Our target was glucose-1-phosphate thymidylyltransferase from Chloroflexota, and the binder was a small protein of 63 residues.

Target sequence: MVRHGAYVRENVIMLAGSTLGHASEAKNALLLPHAAAPHFAYVGDSILGHRVNLGAGTKLSNLGILSAKDAATGKRPTIKLVIEDREYDTGLTKFGAILGDDTQTGCNAVLNPGCIIGPRTLVYANTSLRKGYHPADSIIKLRQNVRAMGRE

Starting binder: MLWELKAPKGFNMSSRFLLLLYSNIFQLLDKKEDSETTFSFDGIKYKIEVDYKNRIIELKEIN

Modelled complex:
Amino acid sequence: MVRHGAYVRENVIMLAGSTLGHASEAKNALLLPHAAAPHFAYVGDSILGHRVNLGAGTKLSNLGILSAKDAATGKRPTIKLVIEDREYDTGLTKFGAILGDDTQTGCNAVLNPGCIIGPRTLVYANTSLRKGYHPADSIIKLRQNVRAMGRE
Amino acid sequence: MLWELKAPKGFNMSSRFLLLLYSNIFQLLDKKEDSETTFSFDGIKYKIEVDYKNRIIELKEIN
Repeated sequence: MVRHGAYVRENVIMLAGSTLGHASEAKNALLLPHAAAPHFAYVGDSILGHRVNLGAGTKLSNLGILSAKDAATGKRPTIKLVIEDREYDTGLTKFGAILGDDTQTGCNAVLNPGCIIGPRTLVYANTSLRKGYHPADSIIKLRQNVRAMGRE
Repeated sequence: MLWELKAPKGFNMSSRFLLLLYSNIFQLLDKKEDSETTFSFDGIKYKIEVDYKNRIIELKEIN
């Protein structure tokens, strides 16, 4: 389902029951059955597993701040990813994330390029998750130290 | 541009398989024409066919 106000860019593949909701944007993305990016999410160069849910405002970043063209060749190197101790060359110059089945993110989560998250994992709101393999059945927590103080 | 993926029921969902599937699909889509490729995973051979005009991608298990 592509809801009103969603932005479907290049090469979006959505399987049965998947949802791209209001103000969400996708490009070069594969959404498996019942995966949802229902509110204000960015899904670029990424794969959402079955029944994945992205909390509102989740961004799957697909180009790192330090990713630059080689000055001598003018080409970016291909993205290499490590999954369960084995390295894979994607053959691609951009890549976002893979989220395994039944994984959920809280609101405003940021998955930095190359996040591979195993199934049945929970990512707390406002987490900025680094590149790498994050095993299945995990809770990725962000602890905040928030204090209420009087206004002077 | 929205694409349809036709795939067999219950195909593999491991992160490794999904990465291979994604990489093969999107390399074919970059050709901007009808195209196909094969790949193997865990002793099973798969074929991907792209019908570029109709925006259909088909994944098949082959022997």

Every gain, loss and tie I describe, like every structure, was computed, not measured.

The first variant carried two swaps on the starting design: M to N at position 1 and K to L at position 47. M1 sat in the loop at the very start of the binder, where its backbone hydrogen-bonded to the backbone of the target's R9, N11 and V12. K47, on strand 3, had no steady contact with the target. If you made these two swaps in this binder, predicted binding to the target went up, so both were carried forward. N1 still paired through its backbone, now with the target's V8, R9 and V12, while L47 touched nothing on the target, just as K47 had. Elsewhere, the binder's M13 picked up the target's D101 and L5 let go of I13. These contacts don't explain the gain, and the two swaps can't be separated.

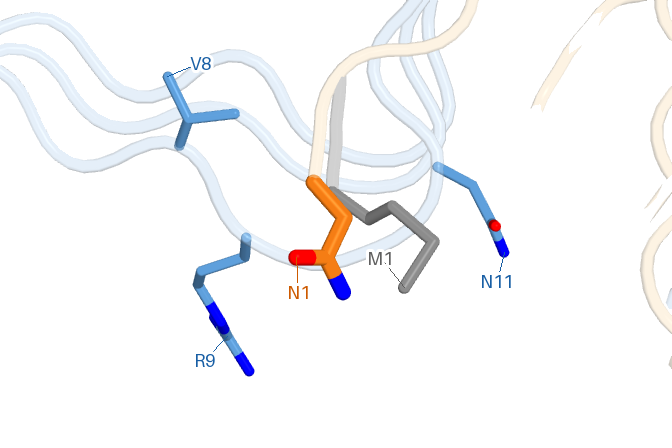
The swap M to N at position 1, with the old side chain in gray, the new one in orange and the target's V8, R9 and N11 in blue. Throughout, dashed lines are the polar contacts of just the one model drawn; the description keeps to bonds found in a majority of the models.

Next came R to K at position 16, on helix 1. R16 lay against the target's I83 and Y88, formed a salt bridge with E84, and used its side chain to hydrogen-bond to Y88 and to the backbone of E84. Predicted binding of this binder to the target, given R to K at position 16, dropped, and R16 stayed. K16 kept the greasy contacts and the salt bridge, and added a second one with D85, but both hydrogen bonds were gone. Positive charge alone was probably not enough here: lysine has fewer groups to hydrogen-bond with than arginine.

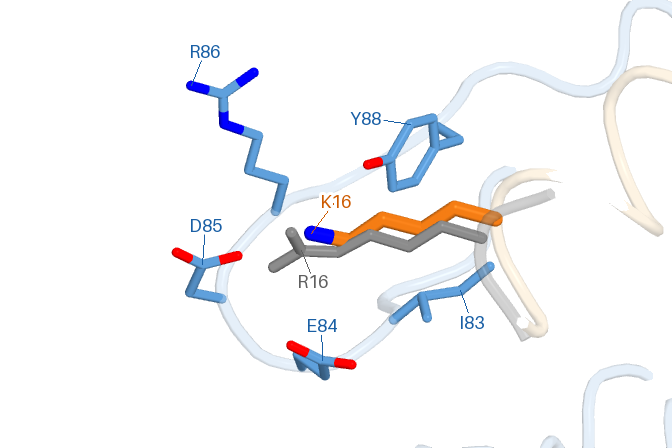
The swap R to K at position 16, shown with the target's I83, E84, D85, R86 and Y88.

Then we turned to L to F at position 19, also on helix 1. L19 was buried among the target's L81, I83, Y88, F95 and I98, a thoroughly greasy pocket. The predicted effect of L to F at position 19 on binding, judged against the running best, was a reduction, and L19 was kept. F19 held on to L81, I83 and Y88 and reached T90, but lost F95 and I98. Nearby, the binder's R16 lost its salt bridge with E84, and Y22 lost L92. The likely reason is size: phenylalanine is bulkier than leucine, and its neighbors seem to have paid for the room it took.

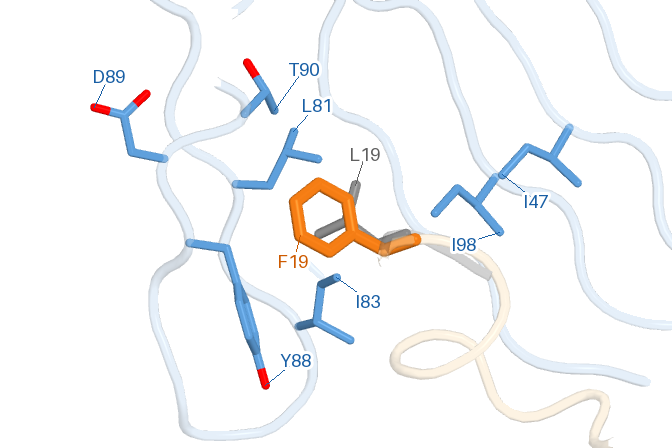
The swap L to F at position 19, shown with the target's I47, L81, I83, Y88, D89, T90 and I98.

Further along the same helix, the next variant had F to L at position 26. F26 spread over the target's N11, I13, N28, A29 and L92. For the binder carrying F to L at position 26, the predicted association with the target was disfavored relative to the running best, so F26 remained. L26 touched only N11. Other binder residues, W3 and L5, did pick up I13, but W3 gave up its hydrogen bond to N11. Leucine is the shorter side chain, and it probably couldn't cover the same stretch of surface.

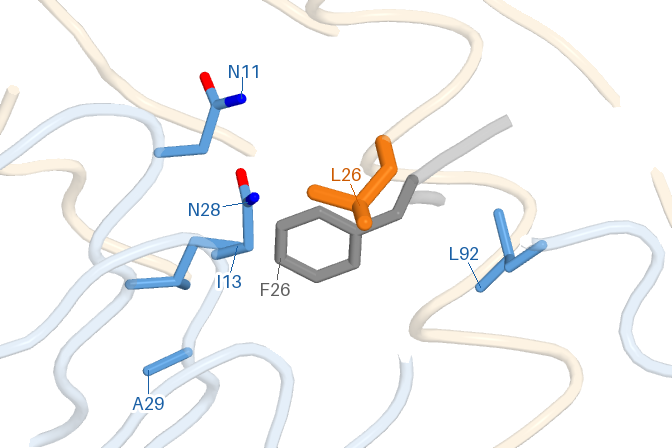
The swap F to L at position 26, shown with the target's N11, I13, N28, A29 and L92.

Let's talk about three swaps made together: N to Q at position 1, L to I at position 5, and I to V at position 57. N1 paired by backbone with the target's V8, R9 and V12; L5, on strand 1, rested on L15; I57, on strand 4, rested on I13. Together, they hurt predicted binding to the target, and none was carried forward. Q1 kept its backbone pairing, with R9, N11 and V12, and I5 even added I13 to L15. V57, though, only grazed I13, as you might expect from a smaller side chain. That may be part of the story, but this variant can't say which swap did the damage.

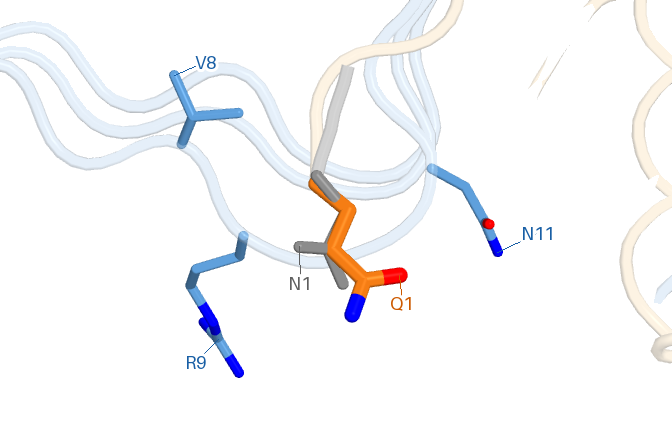
The swap N to Q at position 1, shown with the target's V8, R9 and N11.

Now M to T at position 13, in the loop just before helix 1. M13 touched the target's L32, H50 and D101. If you made M to T at position 13 in this binder, predicted binding to the target went up, and T13 joined the running best. The smaller T13 gave up L32 and H50 but hydrogen-bonded to D101 while still resting against it. Y22 on the binder also settled against the target's N28. The inference is simple: a polar hydroxyl suits a charged aspartate better than methionine's greasy chain does.

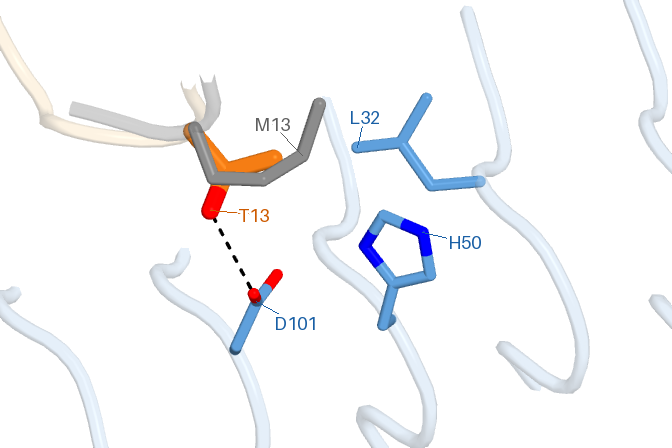
The swap M to T at position 13, shown with the target's L32, H50 and D101.

The next variant was D to Q at position 30, toward the end of helix 1. D30 made only glancing contact with the target's L92. Predicted binding of this binder to the target, given D to Q at position 30, stayed level, and D30 was left in place. Q30 grazed L92 in the same way. Removing a negative charge made no clear difference, probably because this position sits at the fringe of the interface.

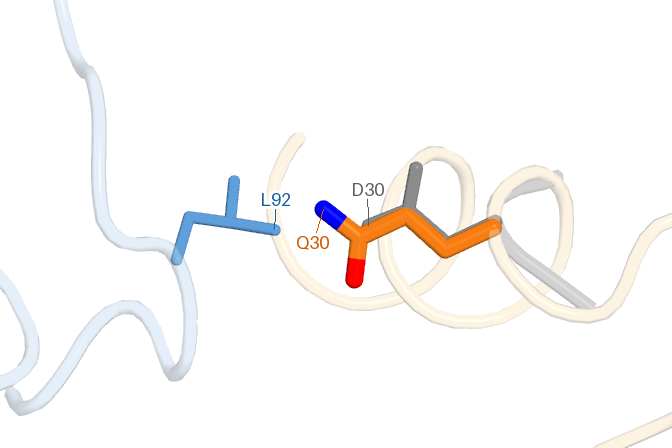
The swap D to Q at position 30, shown with the target's L92.

We came back to position 26 with F to M, paired with N to K at position 54. F26 still covered the target's N11, I13, N28, A29 and L92, while N54, in a loop, had no steady contact. The predicted effect of F to M at position 26 with N to K at position 54, judged against the running best, was neutral, so neither was carried forward. M26 kept N11 and N28, and K54 touched nothing on the target. Around them, the binder's F11 gained L15 and T13 gained L32, while W3 lost its hydrogen bond to N11. Methionine is long and greasy, which may be why it held more of this surface than leucine had.

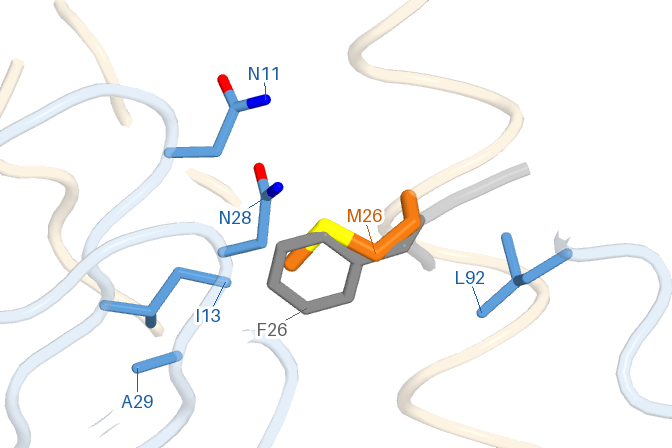
The swap F to M at position 26, shown with the target's N11, I13, N28, A29 and L92.

Three swaps on helix 1 followed: S to P at position 15, L to V at position 19, and F to M at position 26 again. S15 sat against the target's I83, L19 filled the pocket of L81, I83, Y88, F95 and I98, and F26 had its usual five partners. For the binder carrying all three, the predicted association with the target was favored over the running best, and all three were carried forward. P15 lightly touched I83, I98, I116, I117 and P119. V19 lost only L81, and M26 kept N11, N28 and L92. R16 lost its salt bridge with E84 and its hydrogen bond to Y88, so this was no clean sweep. Proline does bring a greasier side chain to a greasy patch, but no single swap can claim the gain.

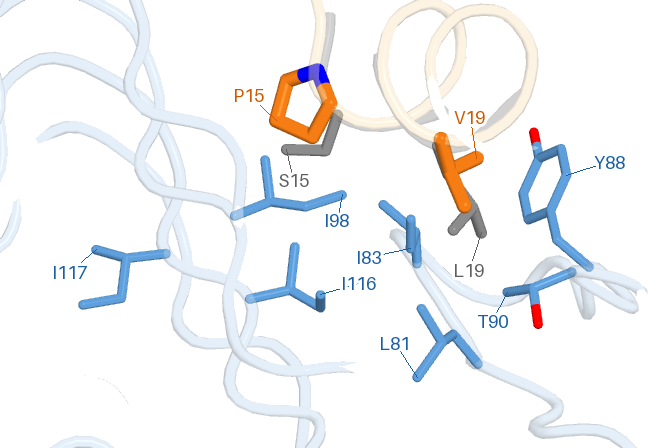
The swaps S to P at position 15 and L to V at position 19, shown with the target's L81, I83, Y88, T90, I98, I116 and I117.

Let's talk about N to M at position 1, V to A at position 19, and M to F at position 26, all in one variant. N1 paired by backbone with the target's R9 and V12; V19 packed against I83, Y88, F95 and I98; M26 covered N11, N28 and L92. Together, they didn't change predicted binding to the target, and the running best stood. M1 kept the backbone pairing and added N11. A19 shrank to light touches on L81, I83 and I98, while F26 regained I13. A loss at 19 may have been offset by a gain elsewhere, but the bundle can't show that.

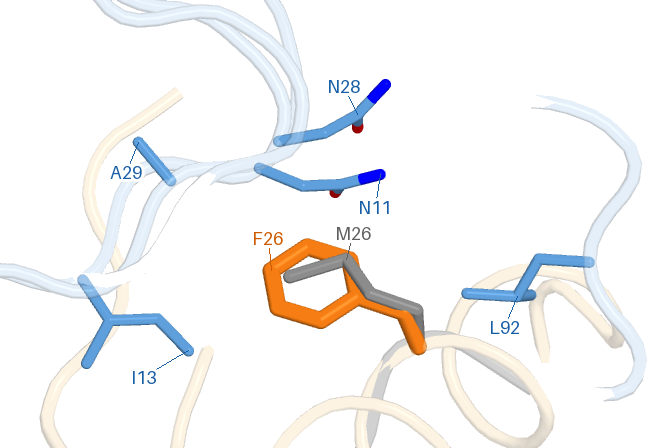
The swap M to F at position 26, shown with the target's N11, I13, N28, A29 and L92.

The next pair was N to G at position 1 and I to K at position 57. N1 paired by backbone with the target's R9 and V12, and I57 packed on I13. If you made both swaps in this binder, predicted binding to the target went down, and by a large margin, so neither was kept. G1 held its backbone bonds and added N11. K57 still lay against I13, but it put a charged side chain where a greasy one had met isoleucine. That mismatch is a plausible culprit, though glycine came along too and can't be cleared.

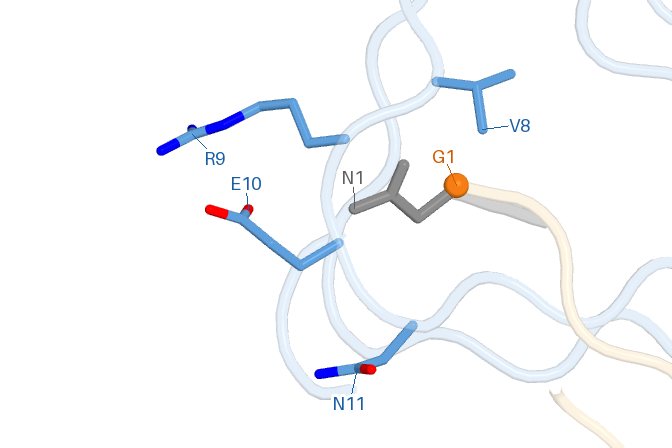
The swap N to G at position 1, shown with the target's V8, R9, E10 and N11.

Then three more at once: W to V at position 3, L to V at position 5, and R to K at position 16. W3 packed on the target's N11 and paired by backbone with V12. L5 rested on L15. R16 lay along I83, E84 and Y88, its side chain hydrogen-bonding to the backbone of I83 and E84. Predicted binding of this binder to the target, given these three swaps, dropped a long way, and all three were dropped too. V3 kept N11 and the backbone pairing and added I13; V5 touched I13 and L15; K16 traded its hydrogen bonds for a salt bridge with E84. Most contacts survived, so the list doesn't explain so large a fall. Lost side-chain bulk on strand 1 may have contributed, as may the lysine, which had already done poorly alone.

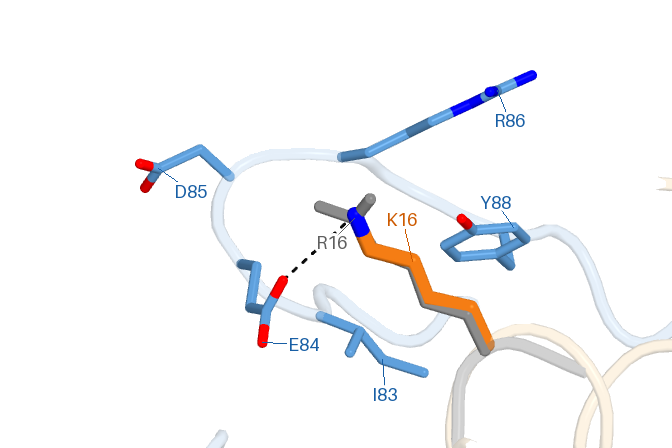
The swap R to K at position 16, shown with the target's I83, E84, D85, R86 and Y88.

N to Q at position 1 now got a variant to itself. N1 paired by backbone with the target's R9 and V12. The predicted effect of N to Q at position 1 on binding, judged against the running best, was neutral, and N1 stayed. Q1 made exactly the same backbone bonds. Both side chains are polar, and the interaction here runs through the backbone, so a tie makes sense. It also hints that the earlier loss with this swap came from position 5, position 57 or both, although the background had changed since then.

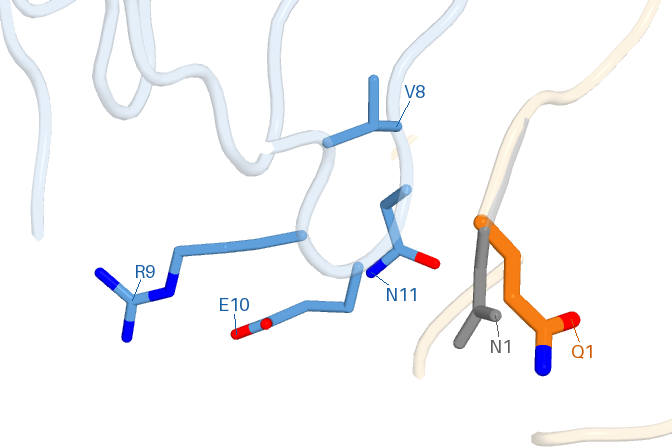
The swap N to Q at position 1, shown with the target's V8, R9, E10 and N11.

Two leucines came next: L to F at position 2 and L to F at position 18. L2, on strand 1, packed on the target's V12 and M14; L18, on helix 1, packed on L32 and I47. For the binder carrying both, the predicted association with the target was disfavored relative to the running best, and both leucines were retained. F2 gained the target's V2 and V8 but lost V12, and F18 gained G49 and I98. Meanwhile N1 lost its backbone bonds to R9 and V12. The added bulk probably disturbed the neighboring pairing, though we can't tell which phenylalanine was to blame.

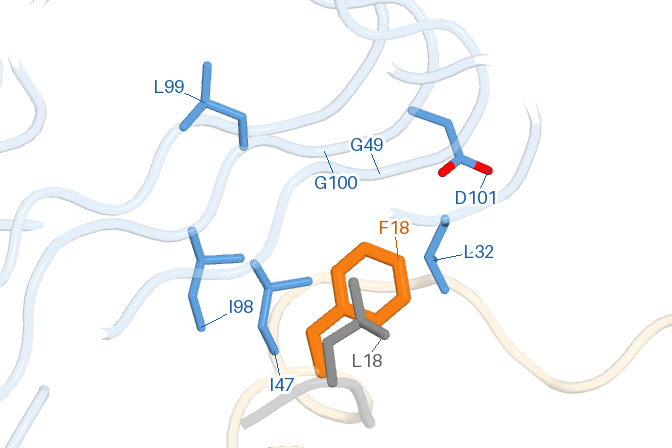
The swap L to F at position 18, shown with the target's L32, I47, G49, I98, L99, G100 and D101.

Let's talk about R to H at position 16. R16 had the same partners as before: I83, E84 and Y88, with side-chain hydrogen bonds to the backbone of I83 and E84. The swap didn't change predicted binding to the target, and R16 was kept. H16 touched I83, E84, R86 and Y88, and hydrogen-bonded to E84 and Y88. Histidine is polar and can hydrogen-bond, which may be why it matched arginine where lysine had not.

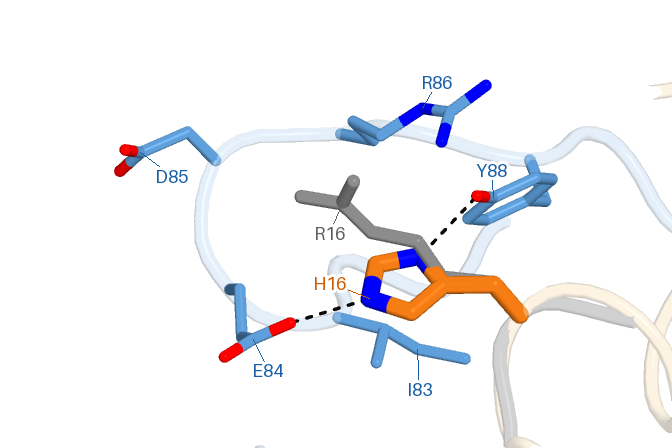
The swap R to H at position 16, shown with the target's I83, E84, D85, R86 and Y88.

The last variant was F to V at position 11, in the loop leading to helix 1. F11 packed on the target's L15. If you made F to V at position 11 in this binder, predicted binding to the target went down, and F11 stayed. V11 moved its contact to L32, and T13 lost L32 in turn. R16 did regain its salt bridge with E84, but that evidently didn't make up the difference. The simplest reading is that valine offers much less greasy surface than phenylalanine.

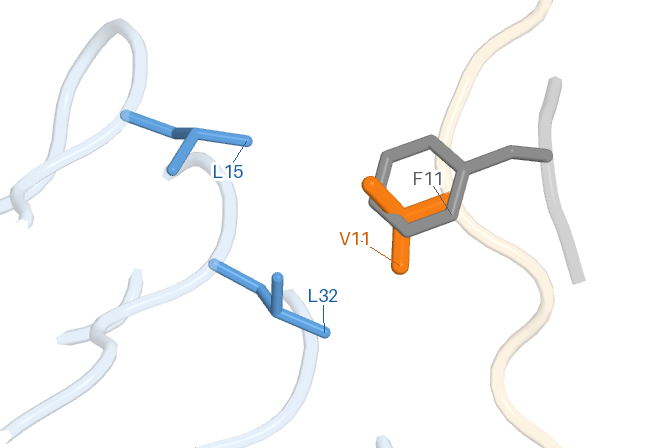
The swap F to V at position 11, shown with the target's L15 and L32.

So the overall best was the variant with P15, V19 and M26, which also carried N1, T13 and L47 from earlier rounds. It was predicted to be far better than the starting design, with a confidently modelled interface.

Final binder: NLWELKAPKGFNTSPRFLVLLYSNIMQLLDKKEDSETTFSFDGIKYLIEVDYKNRIIELKEIN

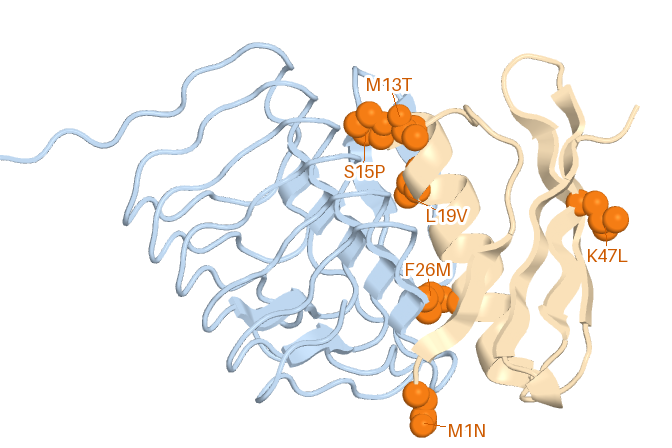
The whole final complex, with the target in pale blue, the binder in pale orange, and the side chains that differ from the start as orange spheres.

What does this target want from a binder, then, as far as the predictions go? Along the first strand, they favor backbone pairing with the target's R9 and V12. The side chain at position 1 matters less: asparagine and glutamine tied. Keep W3 and L5, and leucine at 2 and 18, with the caution that their replacements were only tested in bundles. At 11, keep a large aromatic to cover L15.

At 13, a small polar side chain that can hydrogen-bond to D101 is favored over methionine. At 16, choose arginine or histidine, which can hydrogen-bond around E84; lysine's charge alone fell short. The pocket at 19 wants a modest greasy side chain, and phenylalanine was too much. Position 26 wants reach: phenylalanine or methionine, not leucine. At 57, isoleucine against I13 is the safe choice, since valine and lysine both appeared in losing bundles. Proline at 15 came in with a winning set, but its own share is unknown.

Above all, avoid extra bulk in the helix pocket, lost greasy surface at the edges, and charge set against I13.